# Minibinder mutations against a 4'-phosphopantetheinyl transferase domain-containing protein

The target was a 4'-phosphopantetheinyl transferase domain-containing protein from Streptomycetaceae.

Target sequence: MLLDAAERRRARAFDRPQDRLRYVAAHTALRLVLCAGTGVAPRHVALIRQPCPVCGGPHGSPALADGPPYFSLAYSQDLCLIALARTPVGVDLERVPPPEAVASLTTTLHPREQSELDRLPGHERALAFTRAWVRKEAWLKGIGTGLTRGLSTDYVGTGAGTAAQPAGWTITDVTVDPTRAAAIAVRDG

Starting binder: MKVKVEIDTEKDELSFFKFENGVKVFLNREDLASFDGDIEKAQKAIEKLFSKEDLEEVRKIFQ

Here is the predicted structure of the unmutated complex.
């Protein structure tokens, strides 16, 4: 059995079959990729849980006790992204929200990003917003602070071109499909 | 469903895969439903989506 006892318990706790299959698929893929990266048999890859950034409990993000490799996992509905690197890495994946939902979320971004969005036609704003969101979330996941550093603090940009790069990090957009945006952030070596 | 491993040989950057339910014959919606409640069968079906070539590319990055 490739999944460990904790992963099997977590999978069985999902009520809906789709959620169970997504979890099994994501963790199976994760162990296979980590096996390839570590040389450790997939079932023997030791995953730990980082402290939850909200409560401090042992249900935060999965991690290897020691890197490299470092990894980050993100998923949305039927899609899972796994990022694996020799240095700290974060990945984020989100559905593009309906245009009407974006207005209330725009104020969480950097003032320059808000101005960029205000200048876009309404039908382009949701994707541009989500692009900035996933860039920031990927970077914040990579540095390990969770949400303690606000989304408005640092500029990464909303445009389809190259993201603005926080010092010491490289953010790259990941092409998935028209309904989603994704990004990966890797610490410069 | 396709798994893409995007590898930055200069920065050790990896990324992502995608599941395409109902597209592959052995992992379409019907096959996945038949594995409900049997986590090991679901795991085995997912393992078959990853080619040895894809995993070897990952291994070369971390040799």
């Amino acid at each position: 059995m490739l999944l460990d006892a904790a992963e099997r318990r977590r999978a069985r706790a999902f009520d809906r079959p789709q959620d169970r299959l997504r979890y099994v698929a994501a963790h199976t893929a994760l162990r296979l990729v980590l096996c390839a990266g570590t040389g450790v048999a997939p079932r023997h890859v030791a995953l730990i849980r980082q402290p939850c950034p909200v409560c401090g409990g042992p249900h935060g993000s999965p991690a290897l006790a020691d890197g490299p490799p470092y990894f980050s996992l993100a998923y949305s509905q039927d899609l899972c992204l796994i990022a694996l690197a020799r240095t700290p890495v974060g990945v984020d994946l989100e559905r593009v929200p309906p245009p009407e939902a974006v207005a209330s979320l725009t104020t969480t971004l950097h003032p320059r990003e808000q101005s960029e969005l205000d200048r876009l036609p309404g039908h382009e704003r949701a994707l541009a917003f989500t692009r900035a969101w996933v860039r920031k979330e990927a970077w914040l996941k990579g540095i390990g602070t969770g949400l303690t550093r606000g989304l408005s603090t640092d500029y990464v940009g909303t445009g389809a071109g190259t993201a603005a790069q926080p010092a010491g990090w490289t953010i790259t957009d990941v092409t998935v499909d028209p309904t989603r945006a994704a990004a990966i952030a890797v610490r410069d070596g | 469903m396709k798994v893409k491993v995007e590898i930055d040989t200069e920065k050790d950057e990896l990324s992502f895969f995608k599941f395409e339910n109902g597209v592959k014959v052995f992992l379409n919606r019907e096959d996945l439903a038949s594995f409900d409640g049997d986590i090991e069968k679901a795991q085995k079906a997912i393992e078959k989506l990853f080619s040895k070539e894809d995993l070897e590319e990952v291994r070369k990055i971390f040799q």

All structures and outcomes below are computed predictions, not experimental measurements.

## Design 1

Where S15→I + F17→K + Q43→E were made, the binder's predicted affinity climbed. Positions 15 and 17, in its second strand, made no stable target contact before or after. In the first helix, E43 retained glutamine's packing and its hydrogen bonds to the backbone of target L2 and L3. The contacts did not explain the gain, and no mutation was tested alone. All three were carried forward.

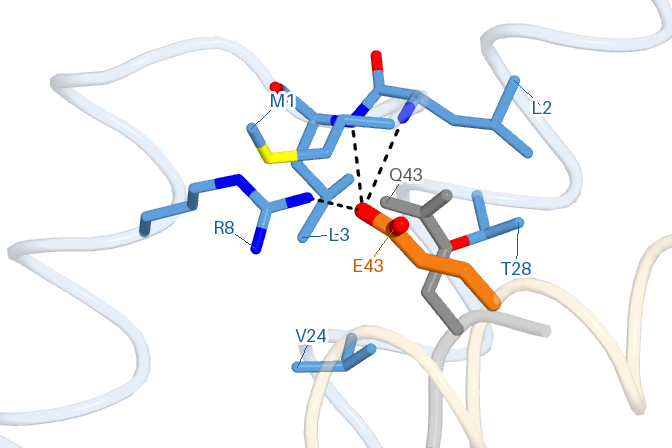
Q43→E near target M1, L2, L3 and T28, with the old side chain gray, the new one orange and target residues blue. Throughout, dashed lines are the polar contacts of just the one model drawn; the text counts only contacts that most of the models share.

## Design 2

Predicted affinity following F26→M + A33→E + F62→P turned out lower. The pose shifted. Of target L79, L81, V174 and V176, which binder F26 had covered, methionine kept only L79. Position 33 still grazed target L21, while proline gave up most of F62's packing. Lost aromatic surface was a plausible cause, though the mutations could not be separated.

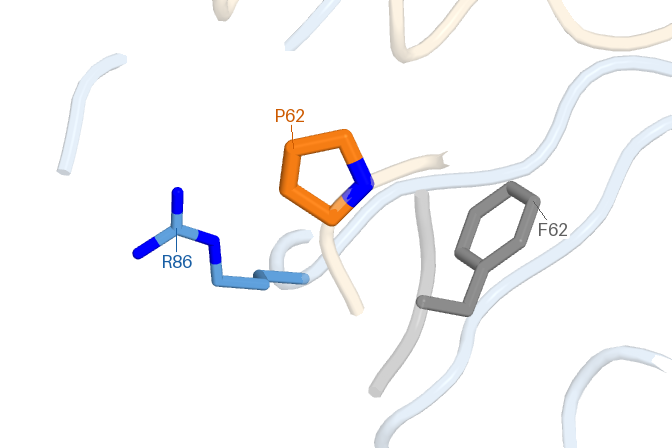
F62→P near target R86, with the old binder overlaid on the new pose.

## Design 3

After I46→V, the binder was predicted to hold the target about as tightly as the running best. Both side chains lay against target A25, T28 and A29, suggesting that this first-helix position could spare a methyl group. I46 stayed.

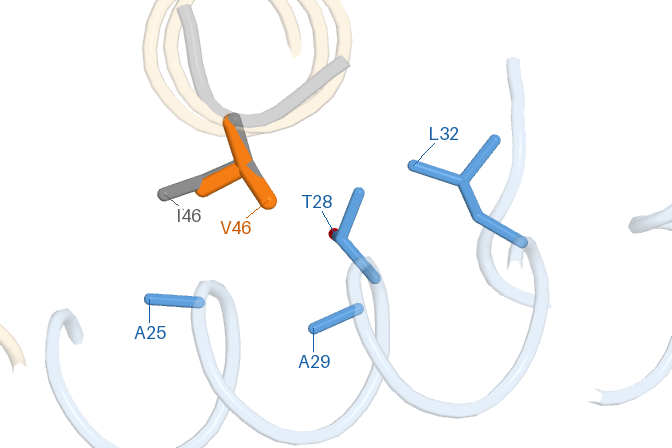
I46→V beside target A25, T28, A29 and L32.

## Design 4

For F62→H, modelled binding showed a large loss relative to the running best. Near the binder's C-terminus, F62 had nestled among target G37, P69, L84, A85 and R86. Histidine yielded no reliable complex, perhaps because its polar ring suited this largely nonpolar site poorly.

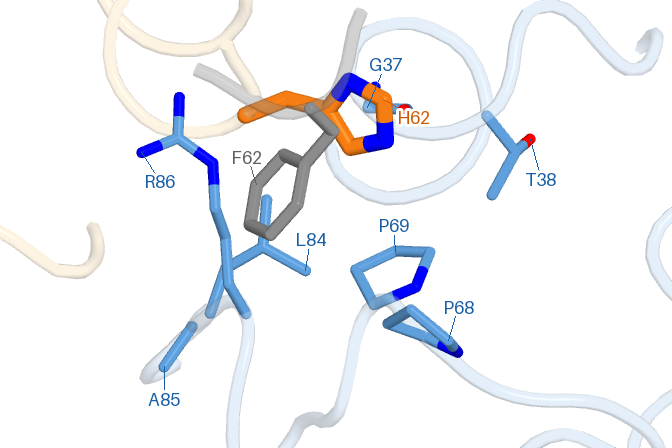
F62→H at the site lined by target G37, P69, L84, A85 and R86.

## Design 5

Where V23→W + A33→P + E40→L were made, predicted affinity was preserved. Third-strand position 23 lost a backbone hydrogen bond to target L84, and tryptophan only brushed the surface. Binder P33 settled against target L21, and L40 kept glutamate's contact with target M1. Gains and losses may have cancelled, and none of the mutations was kept.

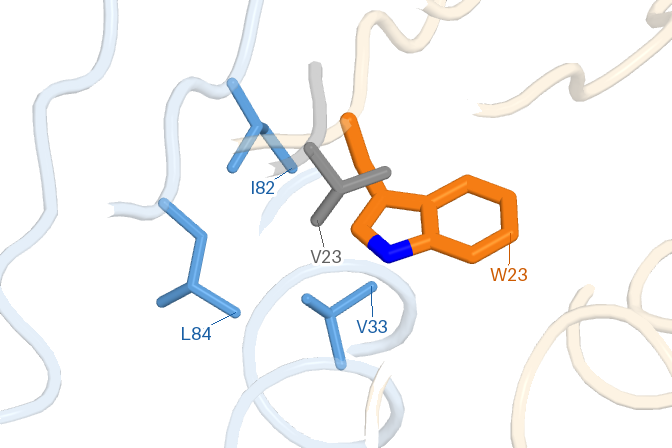
V23→W near target V33, I82 and L84.

## Design 6

Computed affinity following V58→D turned out far lower. Valine, in the second helix, had rested on target A36, whereas aspartate left the model unable to place the binder reliably. Burying a charge against a nonpolar surface was the likely cost.

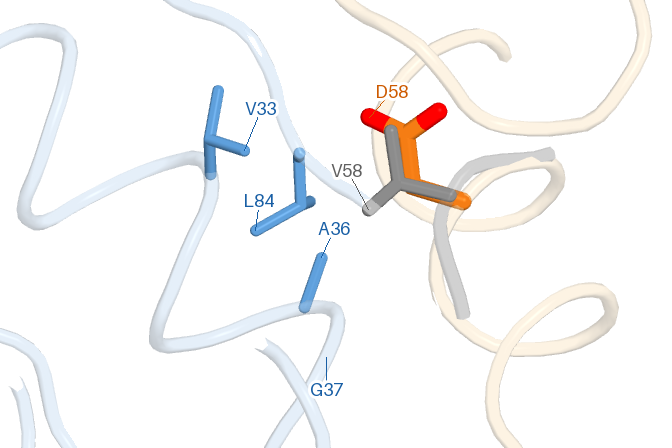
V58→D near target V33, A36, G37 and L84.

## Design 7

After N28→F, the binder was expected to hold on more tightly than the running best. Asparagine had only skimmed target D78 and L79. In a shifted pose, phenylalanine packed against target A29 and C80, and its backbone hydrogen-bonded to C80. The ring probably helped seat the binder's third strand along the target strand. The mutation was adopted.

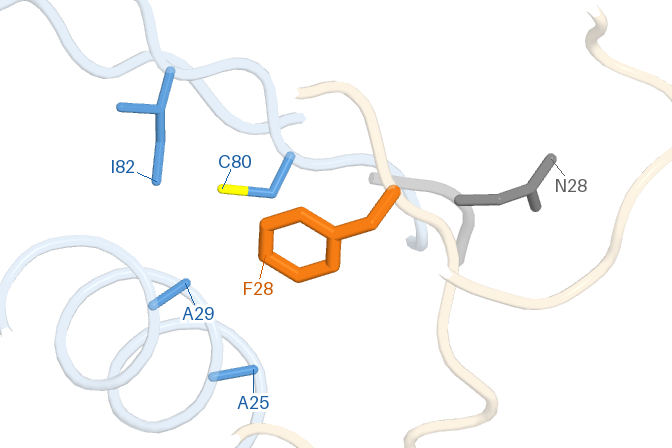
N28→F near target A25, A29, C80 and I82, with the old binder overlaid on the new pose.

## Design 8

For K24→L, the predicted result was a gain over the running best. This third-strand position kept its backbone hydrogen bond to target L84. Elsewhere, binder F19 regained target I184, while binder G22 lost a backbone bond to target R86. Leucine may have suited its nonpolar neighbour better than lysine, although the contacts did not settle this. It was retained.

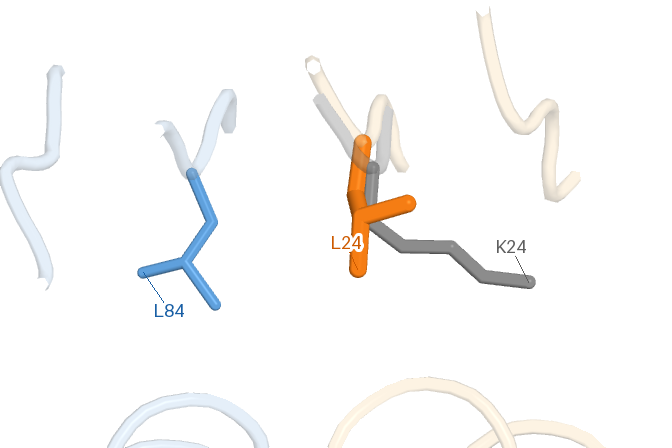
K24→L beside target L84.

## Design 9

Where I7→V was made, modelled affinity held steady. In this loop, isoleucine had lightly touched target T175 and V176, while valine packed against V176. The closer contact brought no evident benefit, and I7 remained.

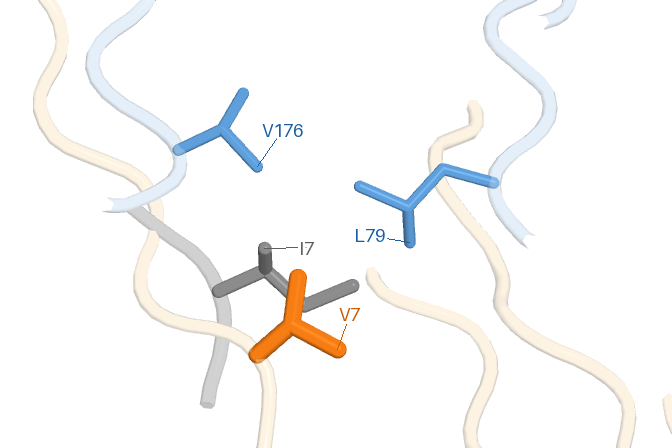
I7→V near target L79 and V176.

## Design 10

Predicted affinity following E30→L turned out higher. This loop position lost contact with target A25 but kept its backbone hydrogen bond to target D78. Further away, binder V3 formed backbone bonds with target D173 and T175, and binder M1 with target T162. Removing a negative charge near D78 or better strand pairing could have accounted for the gain. L30 joined the running best.

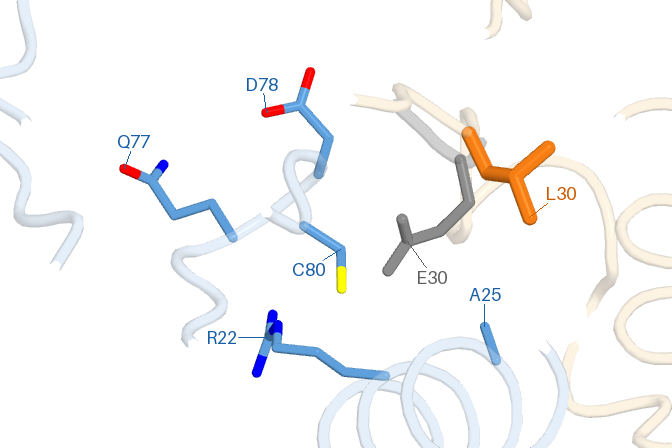
E30→L near target R22, A25 and D78.

## Design 11

After I61→E, the binder's computed hold was about as tight as that of the running best. At the end of the second helix, glutamate preserved the backbone hydrogen bond to target R86 and added a salt bridge to it. Desolvation, or lost contacts such as binder L24 on target L84, may have offset the charge pair. I61 stayed.

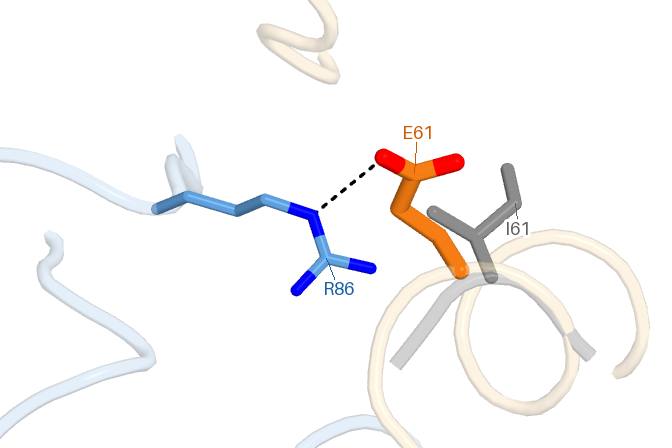
I61→E beside target R86.

## Design 12

For F62→V, predicted binding showed a loss relative to the running best. Valine reached target G37, P69 and L84 but no longer A85 or R86. Together with the histidine result, this suggested that the site needed both bulk and hydrophobicity.

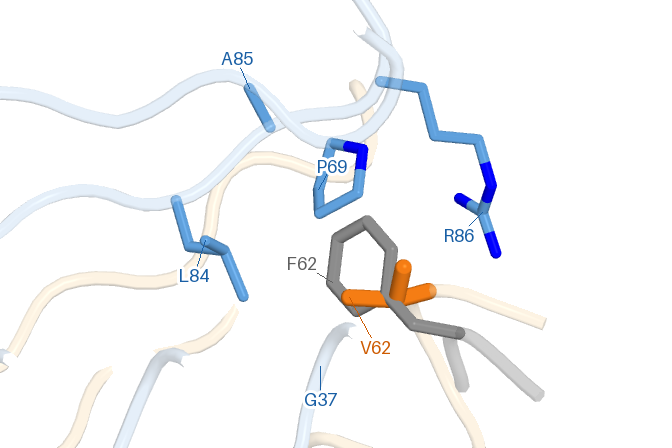
F62→V among target G37, P69, L84, A85 and R86.

## Design 13

Where E6→D was made, expected affinity was preserved. Glutamate had grazed target T175 and V176, and the shorter aspartate made no lasting contact. This loop side chain apparently contributed little, and E6 was left in place.

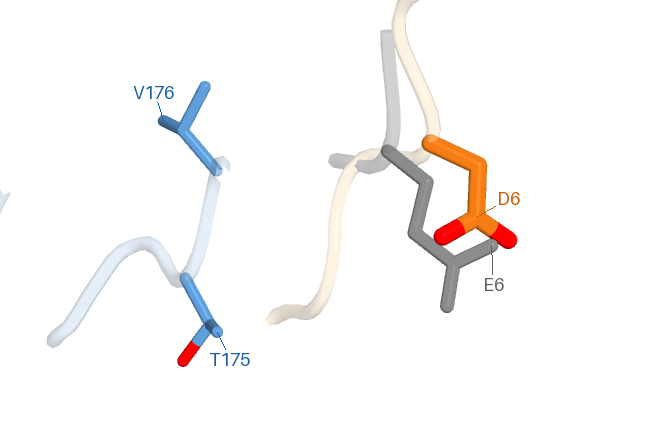
E6→D near target T175 and V176.

## Design 14

Modelled affinity following V23→K turned out lower. Valine had sat against target A85 and V186, whereas lysine kept only V186, and binder V3 lost its backbone bond to target D173. A long, charged side chain probably fitted this nonpolar patch badly.

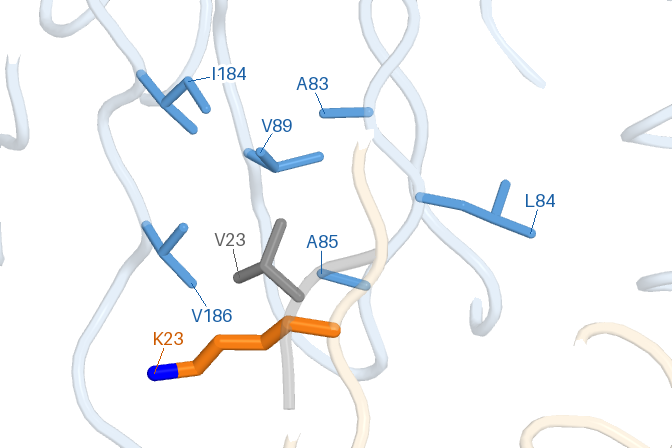
V23→K near target A85, I184 and V186.

## Design 15

After V23→W, the binder was predicted to hold on more loosely than the running best. Tryptophan kept valine's contacts and added target I184, but binder V3 lost its backbone bonds to target D173 and T175. The bulky ring may have disturbed strand pairing. Its apparent tolerance in design 5 had come with other mutations and an earlier pose.

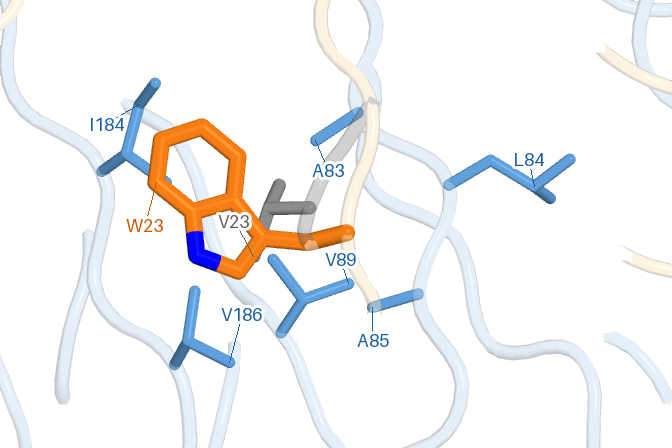
V23→W near target A85, I184 and V186.

## Design 16

For L27→R, the computed result was weaker binding than the running best. Leucine, in the third strand, had lain on target L81 and V176. Arginine exchanged V176 for L79 and hydrogen-bonded to the backbone of target T175, while binder V3 lost its strand pairing. The new bond evidently did not compensate for placing a charge among hydrophobic residues.

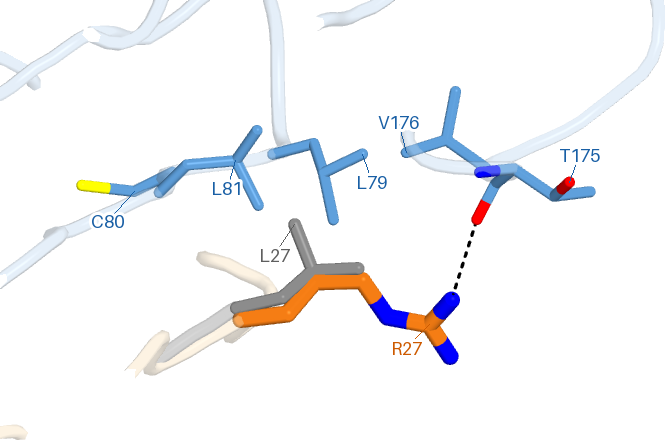
L27→R near target L79, L81, T175 and V176.

## Design 17

Where I39→L was made, predicted affinity was unchanged. In the first helix, leucine kept isoleucine's contacts with target R20 and V24 and also reached L21. Either aliphatic shape seemed adequate, and I39 was retained.

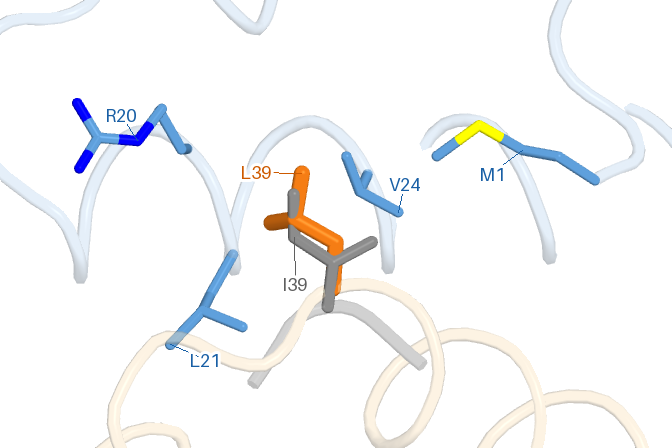
I39→L near target R20, L21 and V24.

## What the predictions favor

Design 10 was the overall best, carrying S15→I + F17→K + K24→L + N28→F + E30→L + Q43→E. Its predicted binding was far better than that of the starting binder, and its interface was modelled with confidence.

Final binder: MKVKVEIDTEKDELIFKKFENGVLVFLFRLDLASFDGDIEKAEKAIEKLFSKEDLEEVRKIFQ

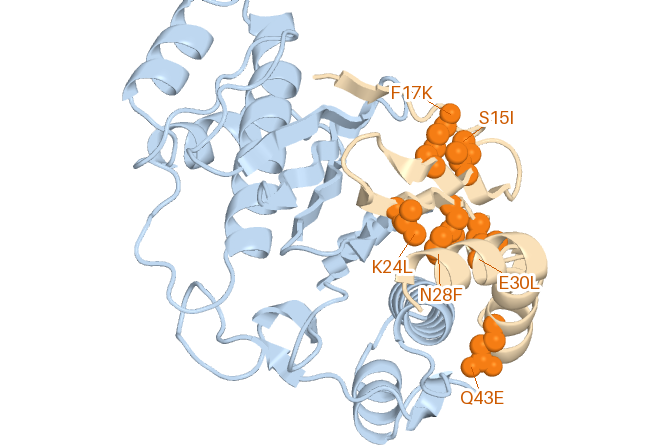
The final complex, with the target pale blue, the binder pale orange and side chains that differ from the start as orange spheres.

The predictions favored a binder that paired its backbone with two target segments: binder residues 24–30 along target D78–L84, and binder V3 and V5 along target D173–T175. Around this pairing, they favored binder F28 against target A29 and C80, leucines at 24 and 30, a compact valine at 23 against target A85 and V186, and nonpolar L27 against target L81 and V176.

The binder's helices supplied further hydrophobic contacts, with V58 on target A36 and a large nonpolar ring at 62 among target G37, P69 and L84–R86. Binder positions 7, 39 and 46 accepted conservative aliphatic replacements.

The predictions disfavored charge at binder positions 23, 27 and 58, excess bulk at 23 in the final pose, and smaller or more polar side chains at 62. An added salt bridge, hydrogen bond or packing contact brought no predicted gain when existing packing or strand pairing was lost alongside it.